# Side-chain swaps in a minibinder against a Chitinophagaceae SGNH/GDSL hydrolase family protein

Target hydrolase: MKPQTWLALGDSYTIGEGVPLHDSYPYQALQMLRAGGRAFHAPEIVARTAWTSHELIAHVQQIHLQPTYDYVSLLIGVNDQYRGLKEDDYESSFEWLAEKALLLTRGLAAHVTVLSIPDWGVTPYAAGRDTHAAIDRHNAINRNISTRKGFHYIDITEEYRRTGGLAENVVEDGLHPSAAVYRRWAEALVKNL

Starting minibinder, 86 residues: MGRLFDRLARPSDPKNHRFEAALQWQFSSQDAVRQFFRALALLFAGRRDEARRILRDFLRENAEGIDEIDDPEMRELARALREELR

The site combined helical target residues (I15, L21, H22, Y27, Q31, R34) with a loop running into a strand (H41 to I45), and extended to loop residues P3 and H64. The binder met it with helices 2 and 3 and the loop before helix 2.

All structures and outcomes were computed rather than measured, so each statement about binding is a prediction drawn from a modeled interface. Each mutant was compared with the reference, the best design up to that point.

## 1. A to Y at position 21

In helix 2 of the starting binder, A21 nestled against target L21, H22 and Y27. The prediction was that a swap to Y would severely compromise binding. No reliable bound arrangement emerged, probably because the aromatic ring could not fit a space suited to a methyl group.

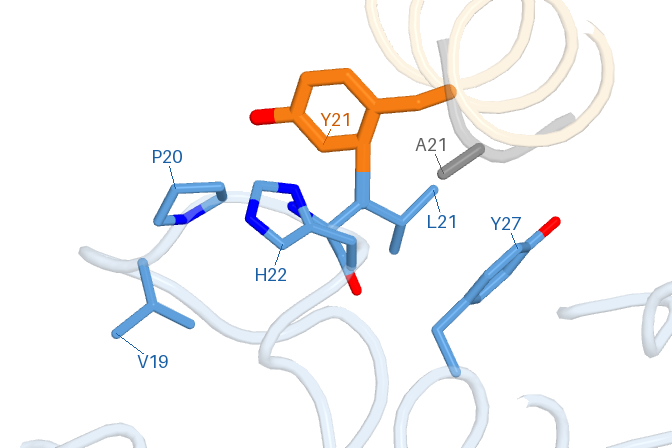
A to Y at position 21 beside target L21, H22 and Y27, with the old side chain gray, the new one orange and target residues blue. Dashes in these pictures mark polar contacts in a single prediction; a bond that most other predictions lack is treated as absent in the text.

## 2. R to H at position 18

Binder R18, in helix 2, lay against target H22. The swap to H was predicted to be highly detrimental. The binder could not be placed with confidence; the shorter, stiffer histidine may have failed to reach across the target's ring.

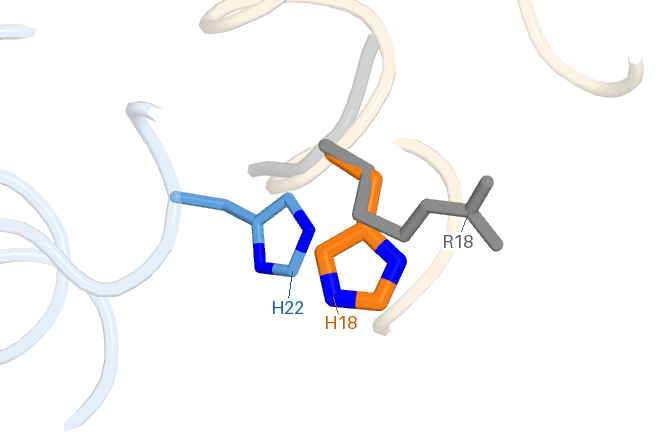
R to H at position 18, with target H22.

## 3. E to R at position 20, A to T at position 21

Binder E20 formed a salt bridge with target R34, next to the A21 contact. Swapping in R20 and T21 yielded a binder expected to grip far less firmly than the reference. Its placement was uncertain. Charge repulsion at 20 and crowding at 21 were both plausible, but this mutant could not separate them.

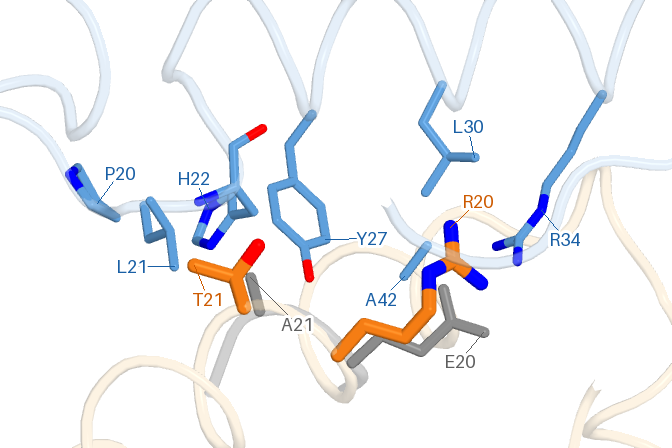
E to R at position 20 and A to T at position 21, overlaid on the reference pose near target L21, H22, Y27 and R34.

## 4. F to H at position 44

Binder F44, in helix 3, rested on target P3. A swap to H seemed to leave predicted affinity about intact, and the reference was unchanged. H44 also rested on P3, while the backbone of binder P11 gained a hydrogen bond to target R34. Either ring apparently sufficed against the proline.

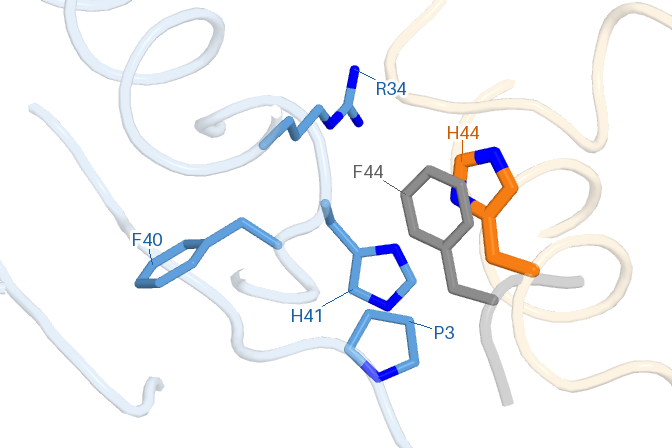
F to H at position 44, with target P3, R34, F40 and H41.

## 5. A to T at position 21

Here T alone replaced binder A21, the neighbor of target L21, H22 and Y27. Modeling indicated that binding would be badly compromised. No dependable complex formed, so this swap would have sufficed to explain mutant 3. Even a small branched side chain appeared excessive here, and threonine also suits helices less well than alanine.

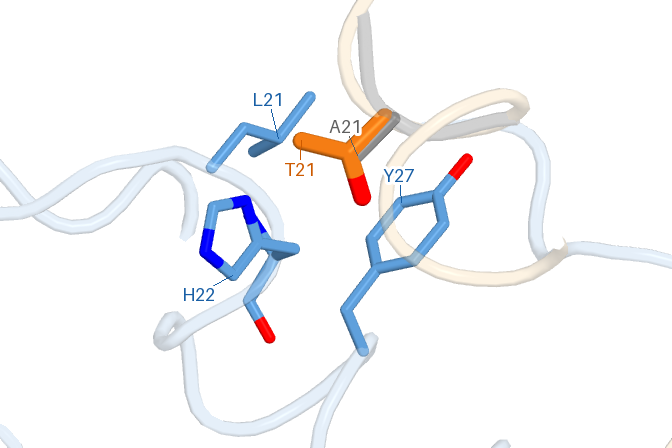
A to T at position 21, overlaid on the reference pose beside target L21, H22 and Y27.

## 6. F to Q at position 37

Binder F37, in helix 3, leaned on target A42. The computed verdict on the swap to Q was beneficial, and this mutant became the reference. Q37 lay against target H41 and hydrogen-bonded to the backbone of A42. An amide can satisfy an exposed backbone group where a phenyl ring cannot, which likely explained the gain.

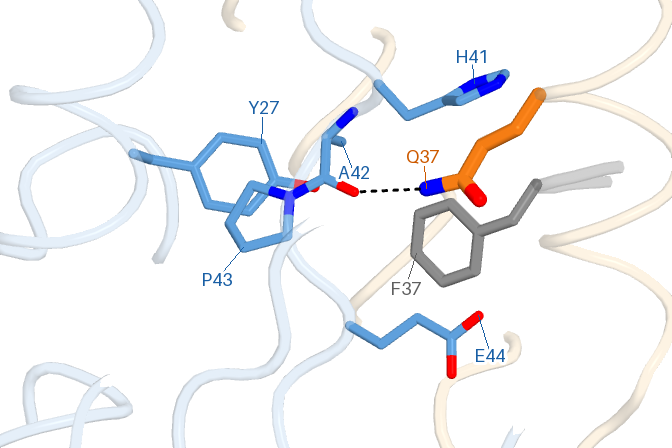
F to Q at position 37, with target H41, A42, P43 and E44.

## 7. S to F at position 12

Binder loop residue S12 hydrogen-bonded through its backbone to target Q31. Swapping it to F gave a much looser predicted grip than the reference. The model settled on no clear binding mode. Since the original bond did not involve the side chain, the bulky ring may have acted by displacing the loop.

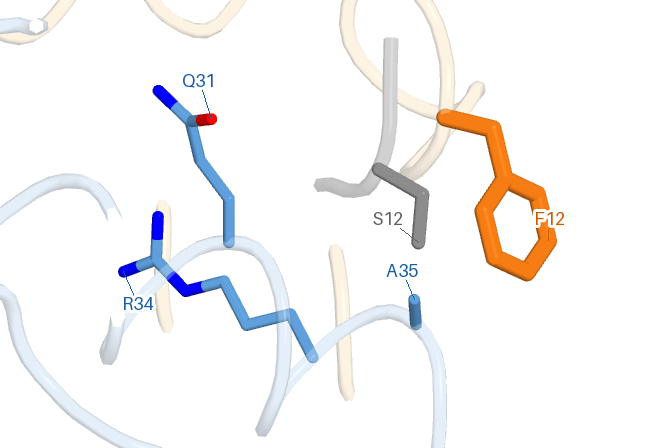
S to F at position 12, with target Q31, R34 and A35.

## 8. A to L at position 21

Binder A21 still contacted target L21, H22 and Y27 in the Q37 reference. The swap to L seemed to diminish predicted affinity sharply. No trustworthy complex resulted. Leucine is nonpolar and favors helices, so its size was the likeliest problem.

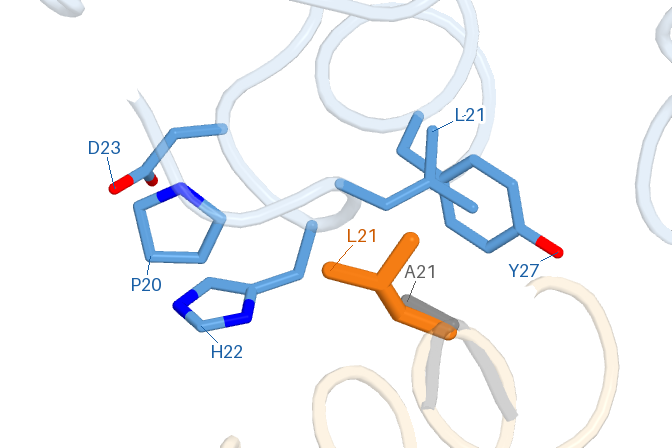
A to L at position 21, overlaid on the reference pose among target L21, H22 and Y27.

## 9. R to E at position 34

The binder's own R34, in helix 3, formed a salt bridge with target E44 and a hydrogen bond to the backbone of target H64. With E in its place, binding was expected to suffer greatly. The binder's position was left unresolved. A carboxylate would probably repel E44 and could not donate that hydrogen bond.

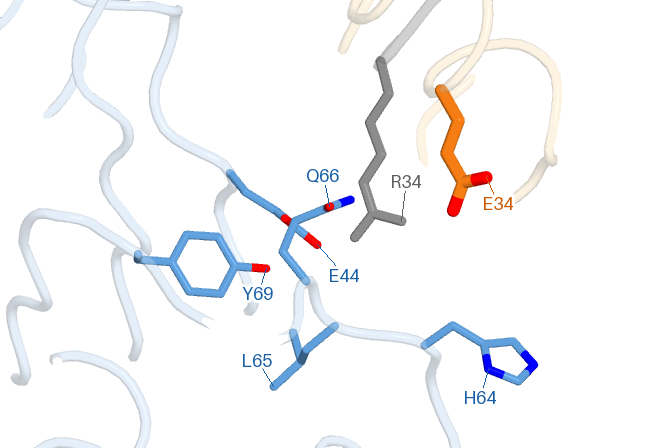
R to E at binder position 34, with target E44, H64, Q66 and Y69.

## 10. D to G at position 13, E to D at position 20, A to M at position 21

Binder loop residue D13 had no stable target contact, E20 paired with target R34 and touched A42, and A21 faced target L21, H22 and Y27. The combined swaps were computed to be strongly detrimental. No reliable complex was found. Methionine's bulk was a likely cause, although a shorter acid or a more flexible loop could have contributed.

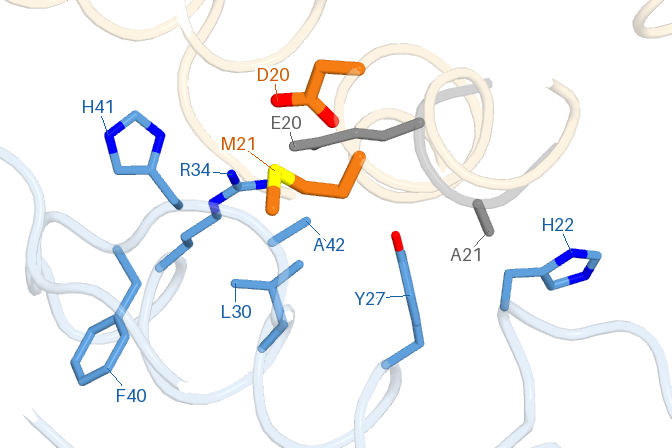
E to D at position 20 and A to M at position 21, overlaid on the reference pose near target H22, Y27, R34 and A42.

## 11. H to M at position 17, R to M at position 38, F to I at position 44

Binder H17, in helix 2, touched target H22, Y27 and Q31, hydrogen-bonding to Q31 and the H22 backbone. In helix 3, R38 had no persistent partner and F44 only grazed target R34. The three swaps yielded a binder predicted to grip far more firmly, and all passed into the new reference.

M17 lay against target L30 and Q31, while M38 and I44 made no lasting target contact. Target R34 gained a hydrogen bond with the binder's P11 backbone and a contact with S12. Binder E20 and Q24 lost their packing against target A42 and Y27, respectively. A flexible nonpolar chain reaching L30 may have seated the helix better, but no swap was tested alone.

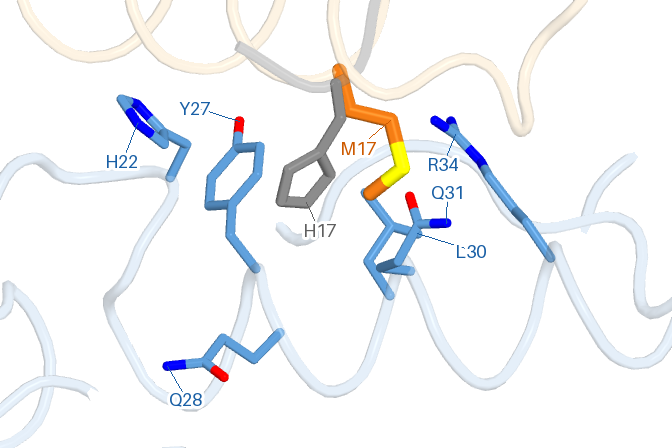
H to M at position 17, with target H22, Y27, L30 and Q31.

## 12. A to V at position 21, Q to R at position 30

Binder A21 remained against target L21, H22 and Y27, and Q30, in helix 3, brushed target E44. Swapping in V21 and R30 appeared to lower modeled affinity steeply. The mutant could not be positioned reliably. Branched valine probably crowded the site as the similarly shaped threonine had, leaving the effect of R30 unknown.

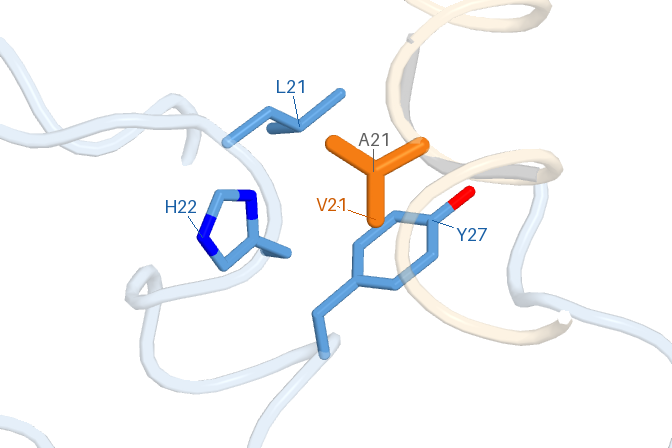
A to V at position 21, overlaid on the reference pose beside target L21, H22 and Y27.

## 13. P to I at position 11, Q to M at position 30, R to H at position 34

Binder P11 held target R34 through packing and a backbone hydrogen bond, and Q30 skimmed target E44. Binder R34 bridged to E44, bonded to the H64 backbone and touched Q66. Together, the swaps were predicted to compromise binding heavily. No convincing arrangement emerged. Loss of the arginine's salt bridge was a plausible reason, consistent with mutant 9, though removing proline might also have loosened the loop.

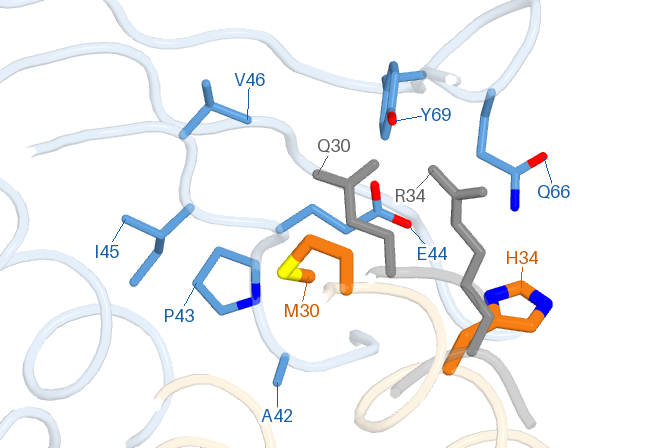
Q to M at position 30 and R to H at position 34, overlaid on the reference pose near target E44, Q66 and Y69.

## 14. A to K at position 21, Q to R at position 24

One helical turn from the A21 contact, binder Q24 touched target L21 and I45 and hydrogen-bonded to Y27 and the backbones of P43 and I45. The predicted verdict on K21 with R24 was strongly detrimental. The interface was left undefined. Either long, charged side chain could have overfilled this closely fitted region.

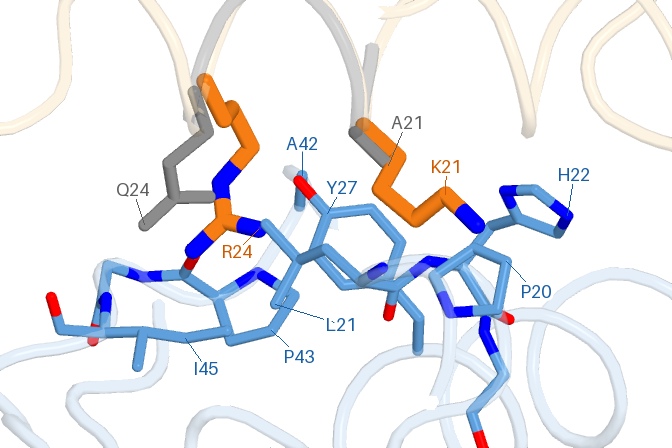
A to K at position 21 and Q to R at position 24, overlaid on the reference pose among target L21, H22, Y27, P43 and I45.

## 15. M to N at position 17, M to R at position 38

Binder M17 rested on target L30 and Q31, whereas M38 had no regular target contact. Swapping in N17 and restoring R38 gave a binder expected to grip more firmly, and it became the reference.

N17 hydrogen-bonded to target Q31 and R34. Binder P14 gained a contact with Q31, and P11 lost its backbone bond to target R34. Because R38 still lacked a steady partner, the polar match at 17 was the likelier cause, although the swaps were not separated.

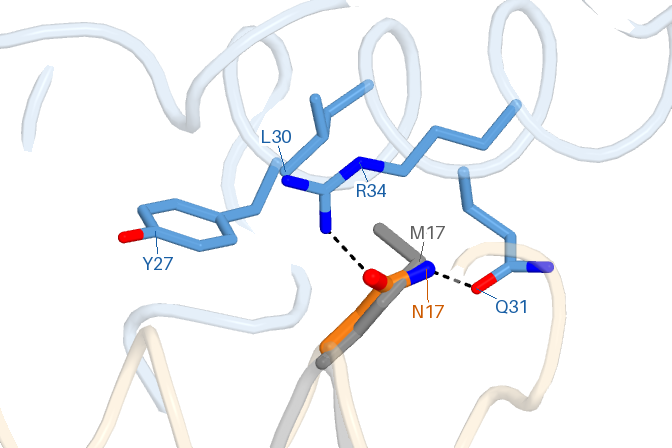
M to N at position 17, with target Y27, L30, Q31 and R34.

## 16. A to Q at position 21, Q to H at position 37

Binder A21 adjoined target L21, H22 and Y27, while Q37 touched target H41 and bonded to the A42 backbone. The swaps to Q21 and H37 seemed to cut predicted affinity drastically. No credible complex was obtained. Crowding at 21 could have accounted for this, whether or not histidine could keep the backbone bond.

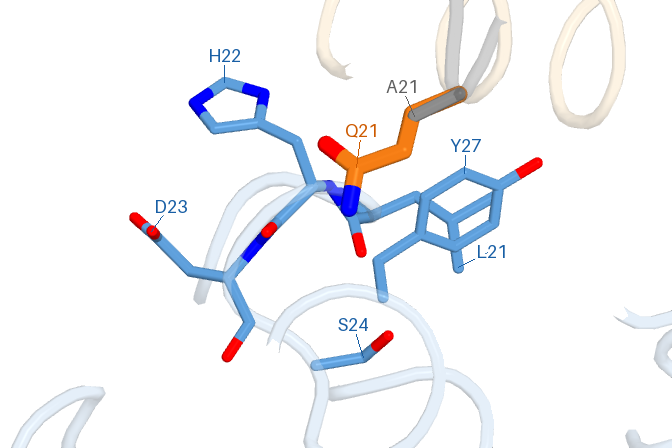
A to Q at position 21, overlaid on the reference pose beside target L21, H22 and Y27.

## 17. Q to I at position 24

Binder Q24 lay against target L21 and I45, hydrogen-bonding to Y27 and the P43 and I45 backbones. If it were swapped to I, the model indicated, binding would be severely impaired. The binder found no assured position. Isoleucine's side chain cannot form those bonds, and it may have left polar target groups covered but unpaired.

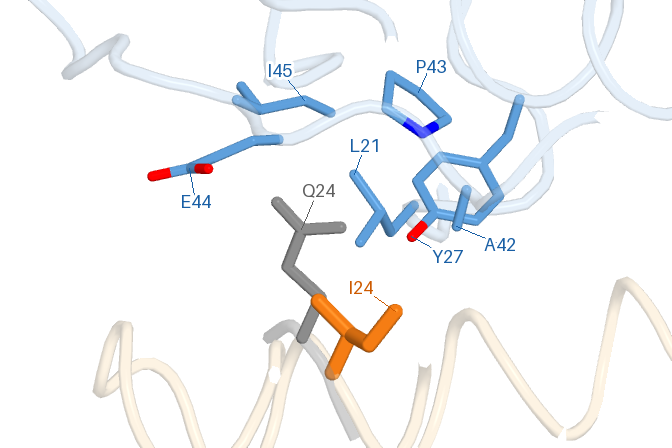
Q to I at position 24, with target L21, Y27, P43 and I45.

## The best design and what the target favored

Mutant 15 ranked best overall: MGRLFDRLARPSDPKNNRFEAALQWQFSSQDAVRQFQRALALLIAGRRDEARRILRDFLRENAEGIDEIDDPEMRELARALREELR

It differed from the start by H to N at position 17, F to Q at position 37 and F to I at position 44, and was predicted to bind far better.

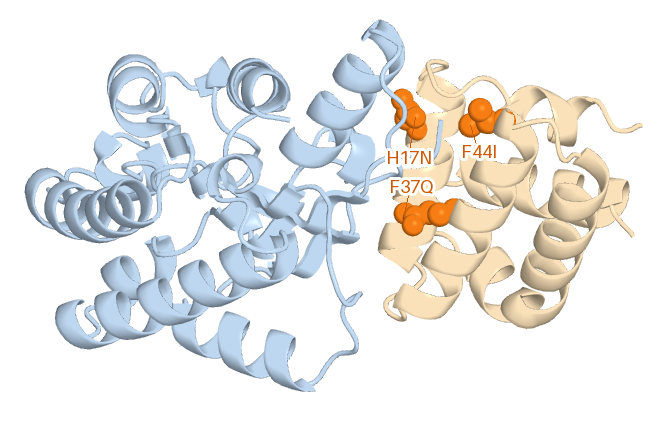
The whole final complex, with the target pale blue, the binder pale orange and side chains that differ from the start as orange spheres.

The predictions favored a closely seated helix 2, with alanine at binder position 21 against target L21, H22 and Y27, and glutamine at 24 bonding to Y27 and the target backbone. They preferred arginine to histidine at 18. The best design also presented a small amide at 17 to target Q31 and R34, and glutamate at 20 to that same arginine, although neither position was varied alone. Binder W25 covered target I15 and L21 but was never swapped.

On helix 3, the predictions favored polar partners: arginine at 34 for target E44 and the H64 backbone, and glutamine at 37 for the A42 backbone. Binder positions 38 and 44 appeared more tolerant. The changes to avoid, by these predictions, were side chains larger than alanine at 21, a nonpolar replacement at 24, an acid at 34 and a bulky ring at loop position 12.